# Editing a minibinder against an RNA 2',3'-cyclic phosphodiesterase

Target, the RNA 2',3'-cyclic phosphodiesterase of *Alkalilimnicola ehrlichii*: MVNGEYFMEEDKVEEKWRLFFALWPDERAQERAALEAQSVGGRRVQPQNLHVTLLFLGGVDAERVTEIEAQMAAVETDSFDICLSRREVTRRGIAWLAVREIPAPLRELYRQVVAGCEALGIELEQRPFRPHLTLARRARPHRPVMIEPIEWRVRRFSLVRSQSDPSGVQYHTLREWPLREAVGDSLAAVRS

Starting binder, 63 residues: MNLDEMTEAEYRAYVRQKYEEQKEAAGDGATSEDMEDYMEERFIGFANMDVFYEVLDELKAEQ

A model of the two together, with the target as the first chain:
Amino acid sequence: MVNGEYFMEEDKVEEKWRLFFALWPDERAQERAALEAQSVGGRRVQPQNLHVTLLFLGGVDAERVTEIEAQMAAVETDSFDICLSRREVTRRGIAWLAVREIPAPLRELYRQVVAGCEALGIELEQRPFRPHLTLARRARPHRPVMIEPIEWRVRRFSLVRSQSDPSGVQYHTLREWPLREAVGDSLAAVRS
Amino acid sequence: MNLDEMTEAEYRAYVRQKYEEQKEAAGDGATSEDMEDYMEERFIGFANMDVFYEVLDELKAEQ
Repeated sequence: MVNGEYFMEEDKVEEKWRLFFALWPDERAQERAALEAQSVGGRRVQPQNLHVTLLFLGGVDAERVTEIEAQMAAVETDSFDICLSRREVTRRGIAWLAVREIPAPLRELYRQVVAGCEALGIELEQRPFRPHLTLARRARPHRPVMIEPIEWRVRRFSLVRSQSDPSGVQYHTLREWPLREAVGDSLAAVRS
Repeated sequence: MNLDEMTEAEYRAYVRQKYEEQKEAAGDGATSEDMEDYMEERFIGFANMDVFYEVLDELKAEQ
């Protein structure tokens, strides 16, 4: 029996996790966005899953998660208000809310998170930064429309693992990092 | 990797590559619908969405 050709390399199984960085809406913004999702029809994102993707990482070796988390400790950007003001639906039925004017701190946060991941050798797609919140798929088409703005104060960003099972996609926040607070902000309860 | 500067052939190959990587990473747990959702989130907002859907439809037909 030549199991002696065990090939140590073949005993190694790389586990990949689907990872992305996200901004989670506060409770009121989540409720408002869920109502927008209901208005467009289709297969709606569940309220607790509504988010703005900061950076998509894709499949990443699970063993690299610790170093990715450690790298994010260096991120230093101010808290900011985000404003979702325009609803769009693509021809294939993806509906989302767009950030029309990207706050400077949000661009800086994106830049710092990207730089951290690149320093670790993680391959990232280069593209225009177009933050948005996906509402639904298979929505009915419509022309872009301005909505009553949905706003919230972004006080943290999250690393999230996406897992699929027969019941659907599950999002698991692995770690969160606070952003800098304005002077005198007693709501530093960001760490709730 | 600048997706907007790829030739169409390069972009098609890239979309296919990322689909296969995701299929391997998801293992037996992902439905066809979940795979599409993941791919849409990854590529949404890039200029080549019509080409993206052509490749995705081809991949689905190969199942």

The target site is rich in arginines, including Arg18, Arg43, Arg91 and Arg137. It also presents the rings of Phe56, Trp96 and His132, and a loop carrying acidic Glu123 and Glu125. The binder meets it with three helices and their adjoining loops.

All structures and binding effects described here are computed, not measured. Each candidate edits the current lead, initially the starting binder, and is compared with it.

## 1. Positions 38, 50 and 53

Editing tyrosine 38 to glutamate, aspartate 50 to serine and tyrosine 53 to leucine leaves predicted affinity about the same. Glu38 trades contacts with target Phe56 and Gly59 for a salt bridge to Arg18 and a hydrogen bond to Ser162. Ser50 loses the bridge to target Arg91, while Leu53 still meets Arg92. Gains and losses may cancel, and the edits are not kept.

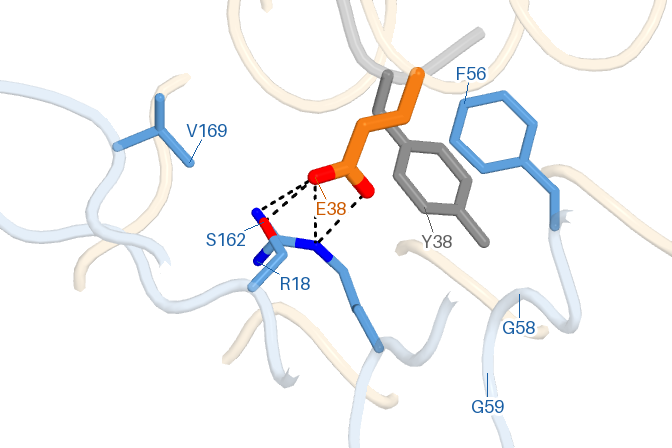
Tyrosine 38 to glutamate near target Arg18, Phe56 and Ser162, with the old side chain gray, the new orange and target residues blue. Here and below, any dashes link polar atoms that lie close in one sampled model; the text counts only contacts that most of the models share.

## 2. Positions 33 and 34

With glutamate 33 to histidine and aspartate 34 to tryptophan, the candidate ranks worse. Both new residues touch the target, but salt bridges to its Arg43, Arg138 and Arg18 disappear. Removing two acids from so basic a surface probably explains the decline.

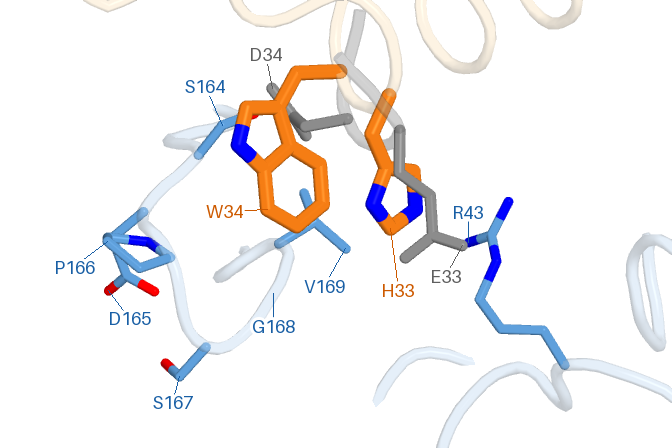
Glutamate 33 to histidine and aspartate 34 to tryptophan, near target Arg43, Ser164 and Gly168.

## 3. Positions 4, 37, 38 and 45

Aspartate 4 to methionine, aspartate 37 to threonine, tyrosine 38 to phenylalanine and glycine 45 to asparagine together come out far behind in the prediction. Neutral Thr37 cannot bridge target Arg43 and Arg137, plausibly a major cost. Positions 38 and 45 also lose hydrogen bonds to target Gly59 and Arg130, and Met4 packing against target Pro128 does not compensate.

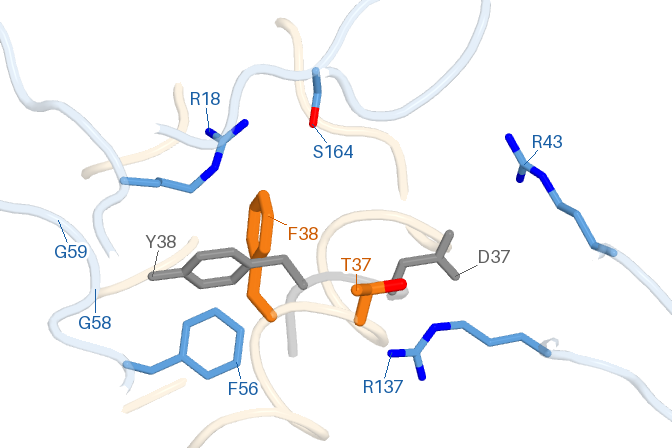
Tyrosine 38 to phenylalanine and aspartate 37 to threonine, near target Arg18, Arg43 and Arg137.

## 4. Positions 30, 33 and 40

The combination of alanine 30 to lysine, glutamate 33 to lysine and glutamate 40 to aspartate is computed to be unfavorable. Asp40 preserves the salt bridge to target Arg137, but Lys33 loses those to Arg43 and Arg138. Neither lysine finds a firm partner, and the target's arginines may repel them.

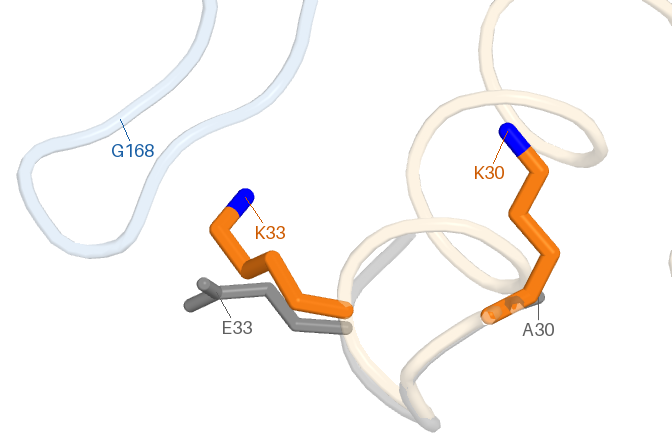
Glutamate 33 and alanine 30 to lysine near target Gly168, with the old binder overlaid on the new pose.

## 5. Positions 50 and 53

After aspartate 50 to glutamate and tyrosine 53 to valine, predicted affinity decreases. Local contacts do not explain this: Glu50 engages target Arg91 more extensively, and Val53 still touches Arg92. The cost may lie at binder Glu41, which loses its hold on target Thr134 and Arg137.

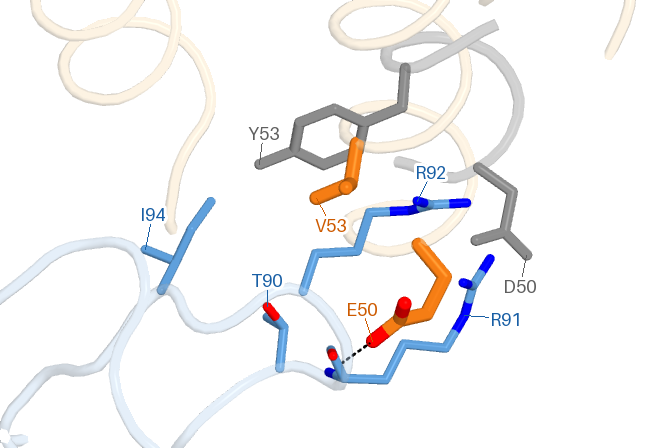
Aspartate 50 to glutamate and tyrosine 53 to valine, beside target Arg91 and Arg92.

## 6. Positions 30, 44 and 53

This candidate carries alanine 30 to lysine, isoleucine 44 to valine and tyrosine 53 to glutamate, and ranks worse. Val44 stays against target Ile94 and Trp96 but loses a backbone hydrogen bond to Arg127. Glu53 gains a bond to target Thr90, while Lys30 remains peripheral. No single cause stands out.

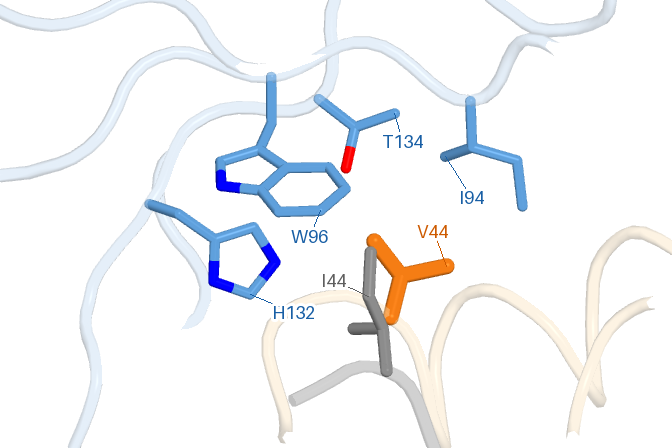
Isoleucine 44 to valine beside target Ile94 and Trp96.

## 7. Positions 1 and 46

Methionine 1 to valine with phenylalanine 46 to valine is predicted to be helpful, and this candidate becomes the current lead. Val1 keeps the backbone pairing with target Leu124 and Gln126 and adds packing against Glu123. Binder Asn2 gains a hydrogen bond to target Gln126, and Val46 retains contact with Arg127. Valine favors extended backbones, which may steady the terminal pairing, though neither edit is tested alone.

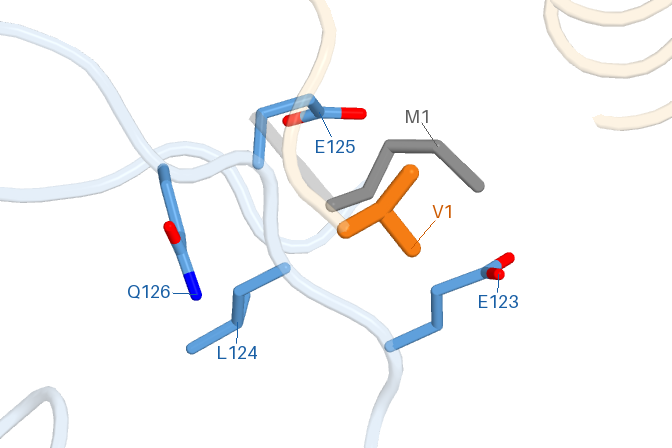
Methionine 1 to valine alongside target Glu123 through Gln126.

## 8. Positions 41, 45 and 49

With glutamate 41 to aspartate, glycine 45 to phenylalanine and methionine 49 to glutamate, predicted affinity increases. All three edits carry forward.

Where glycine offered a backbone hydrogen bond to target Arg130, Phe45 lays a ring against Trp96, Arg130 and His132. Glu49 gives a previously idle position a salt bridge to target Arg91. The shorter Asp41 loses hydrogen bonds to target His132 and Thr134 but keeps its contacts with Phe56 and Arg137. New packing and charge pairing plausibly outweigh the lost bonds.

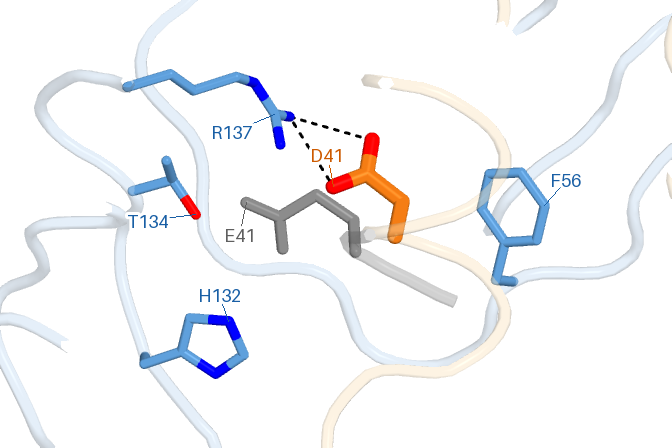
Glutamate 41 to aspartate among target Phe56, His132, Thr134 and Arg137.

## 9. Positions 25, 26, 42 and 46

A candidate combining alanine 25 to glutamine, alanine 26 to histidine, arginine 42 to histidine and valine 46 to tyrosine ranks far worse. His42 touches target Phe56 but gives up arginine's salt bridge to Glu125 and bonds to the Leu57 and Glu123 backbones. Tyr46 meets target Thr90 instead of Arg127. The binder shifts, and its Val1 partly detaches, suggesting a weakened grip on the acidic loop.

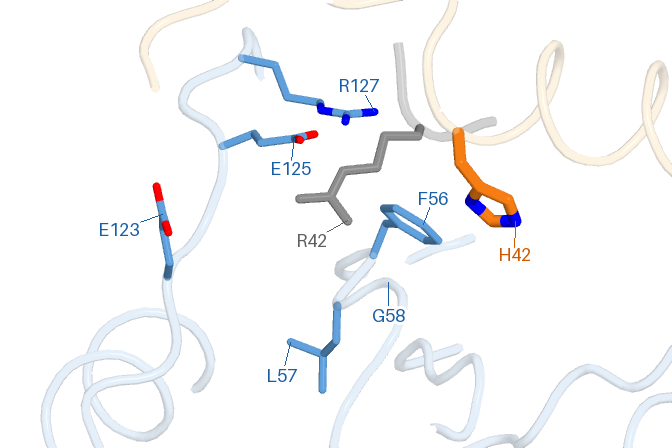
Arginine 42 to histidine near target Phe56, Glu123 and Glu125.

## 10. Positions 19, 22, 42 and 44

Tyrosine 19 to tryptophan, glutamine 22 to serine, arginine 42 to tyrosine and isoleucine 44 to leucine come out ahead in the prediction, and all enter the current lead.

Tyr42 lies against target Phe56 and, unlike histidine, hydrogen-bonds to Glu125, so reaching that residue may matter more than carrying a charge. Binder Lys18 switches its salt bridge from target Glu123 to Glu125. Ser22 exchanges contact with target Gly58 for a hydrogen bond to Arg18. Leu44 keeps the packing against target Trp96 and His132 without the backbone bond to Arg127, and Trp19 makes no lasting contact.

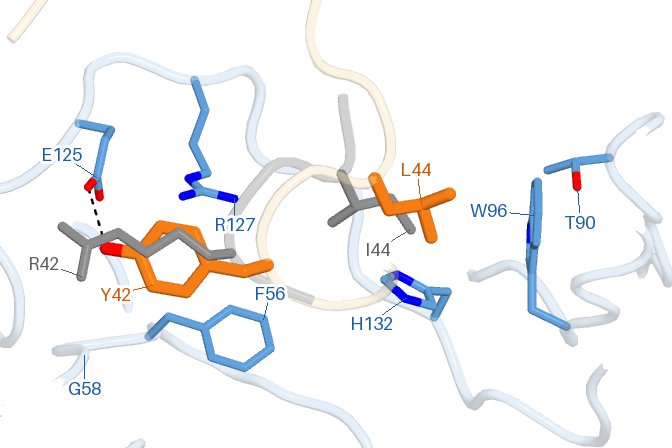
Arginine 42 to tyrosine and isoleucine 44 to leucine, near target Phe56, Trp96, Glu125 and His132.

## 11. Positions 1, 2 and 24

Editing valine 1 to alanine, asparagine 2 to glycine and glutamate 24 to aspartate is predicted to be harmful. The binder's first two residues largely release target Glu123, Leu124 and Gln126, perhaps because the terminus becomes too flexible to pair. Position 24 only grazes target Lys16 either way.

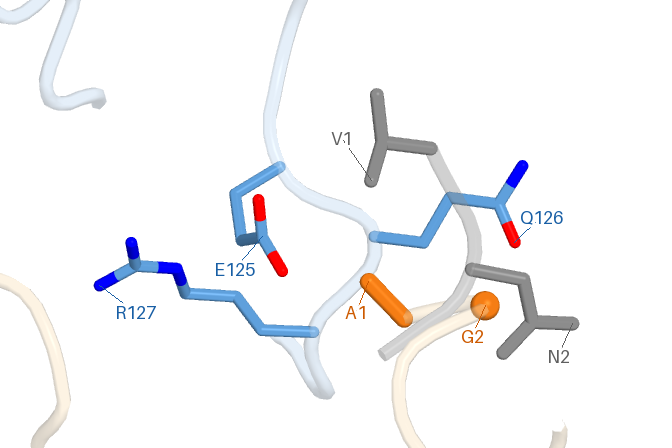
Valine 1 to alanine and asparagine 2 to glycine near target Gln126, with the old binder overlaid on the new pose.

## 12. Positions 14, 18, 24 and 33

With tyrosine 14 to arginine, lysine 18 to asparagine, glutamate 24 to tyrosine and glutamate 33 to isoleucine, predicted affinity decreases sharply. Arg14 forms a salt bridge to target Glu125, and Tyr24 reaches target Glu14 and Lys16. However, Asn18 and Ile33 lose bridges to target Glu125 and Arg43, and the binder's N-terminus loosens. These losses apparently dominate.

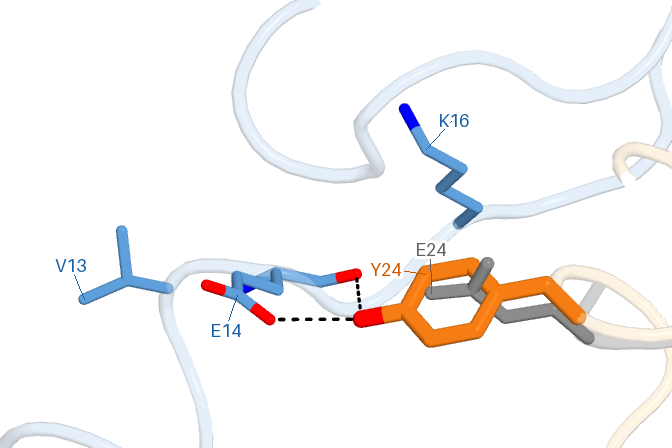
Glutamate 24 to tyrosine beside target Val13, Glu14 and Lys16.

## 13. Positions 29, 36 and 45

Glycine 29 to histidine, glutamate 36 to aspartate and phenylalanine 45 to asparagine are together computed to be strongly unfavorable. His29 gains packing against target Asp165 and Pro166, and position 36 stays unengaged. Asn45 still meets target Trp96 and Arg130 but loses His132; a small polar amide is probably a poor substitute for a ring there.

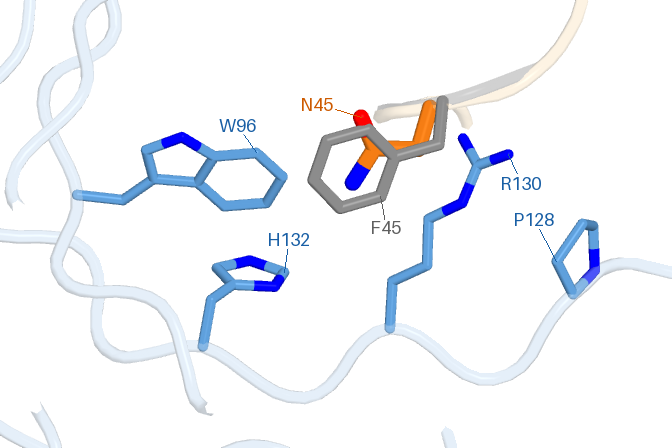
Phenylalanine 45 to asparagine among target Trp96, Arg130 and His132.

## 14. Positions 1, 3, 33 and 50

The candidate with valine 1 to isoleucine, leucine 3 to threonine, glutamate 33 to leucine and aspartate 50 to serine ranks worse. Ile1 preserves valine's contacts, but Thr3 only brushes target Glu125, and Leu33 and Ser50 lose bridges to target Arg43 and Arg91. Since candidate 1 tolerates Ser50, positions 3 and 33 are the likelier causes.

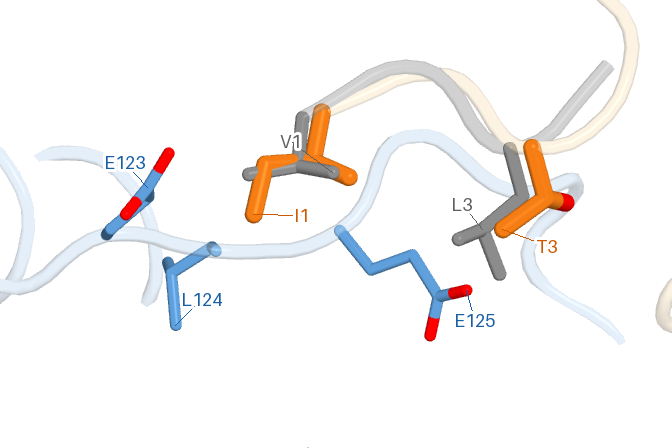
Valine 1 to isoleucine and leucine 3 to threonine, beside target Glu123, Leu124 and Glu125.

## 15. Positions 21, 36 and 38

Glutamate 21 to glycine, glutamate 36 to lysine and tyrosine 38 to phenylalanine come out behind in the prediction. Contacts offer little explanation, since Phe38 stays against target Arg18 and adds Phe56, while the other two positions hardly engage. Glycine may destabilize the first helix, and a more positive binder may suit this site less well.

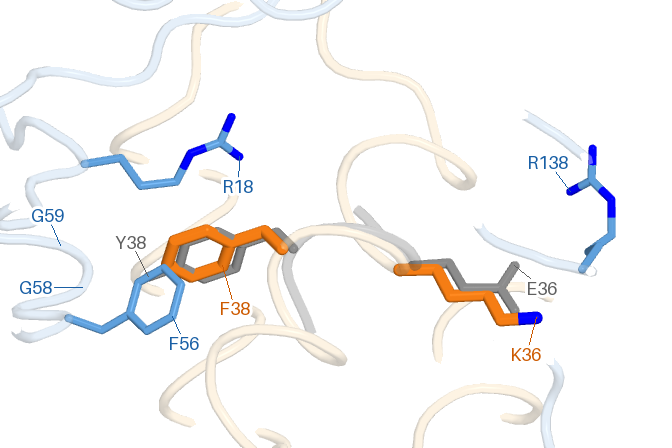
Tyrosine 38 to phenylalanine and glutamate 36 to lysine, with target Arg18, Phe56 and Arg138.

## The resulting design

Candidate 10 is the best overall. It includes the edits of candidates 7 and 8 and ranks far better than the starting binder in the prediction.

Final sequence: VNLDEMTEAEYRAYVRQKWEESKEAAGDGATSEDMEDYMEDYFLFVANEDVFYEVLDELKAEQ

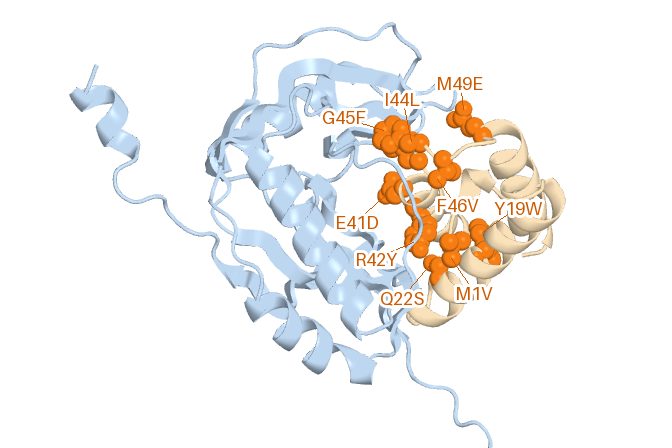
The final complex, with the target pale blue, the binder pale orange and side chains that differ from the start as orange spheres.

## What this target wants

The predictions favor acidic binder residues facing the target's arginines: positions 33 and 37 for Arg43, positions 37, 40 and 41 for Arg137, and positions 49 and 50 for Arg91. They also favor a large aliphatic residue at 44 and an aromatic ring at 45, against target Trp96 and His132.

At the target's acidic loop, the favored binder pairs its backbone through Val1, supported by Asn2 and Leu3, and surrounds target Glu125 with Tyr14, Lys18 and Tyr42.

Edits to avoid include replacing Glu33, removing the charge at 37, shrinking the first two residues, and introducing phenylalanine at 38, histidine at 42 or asparagine at 45. Because every candidate combines edits, each of these preferences remains an inference.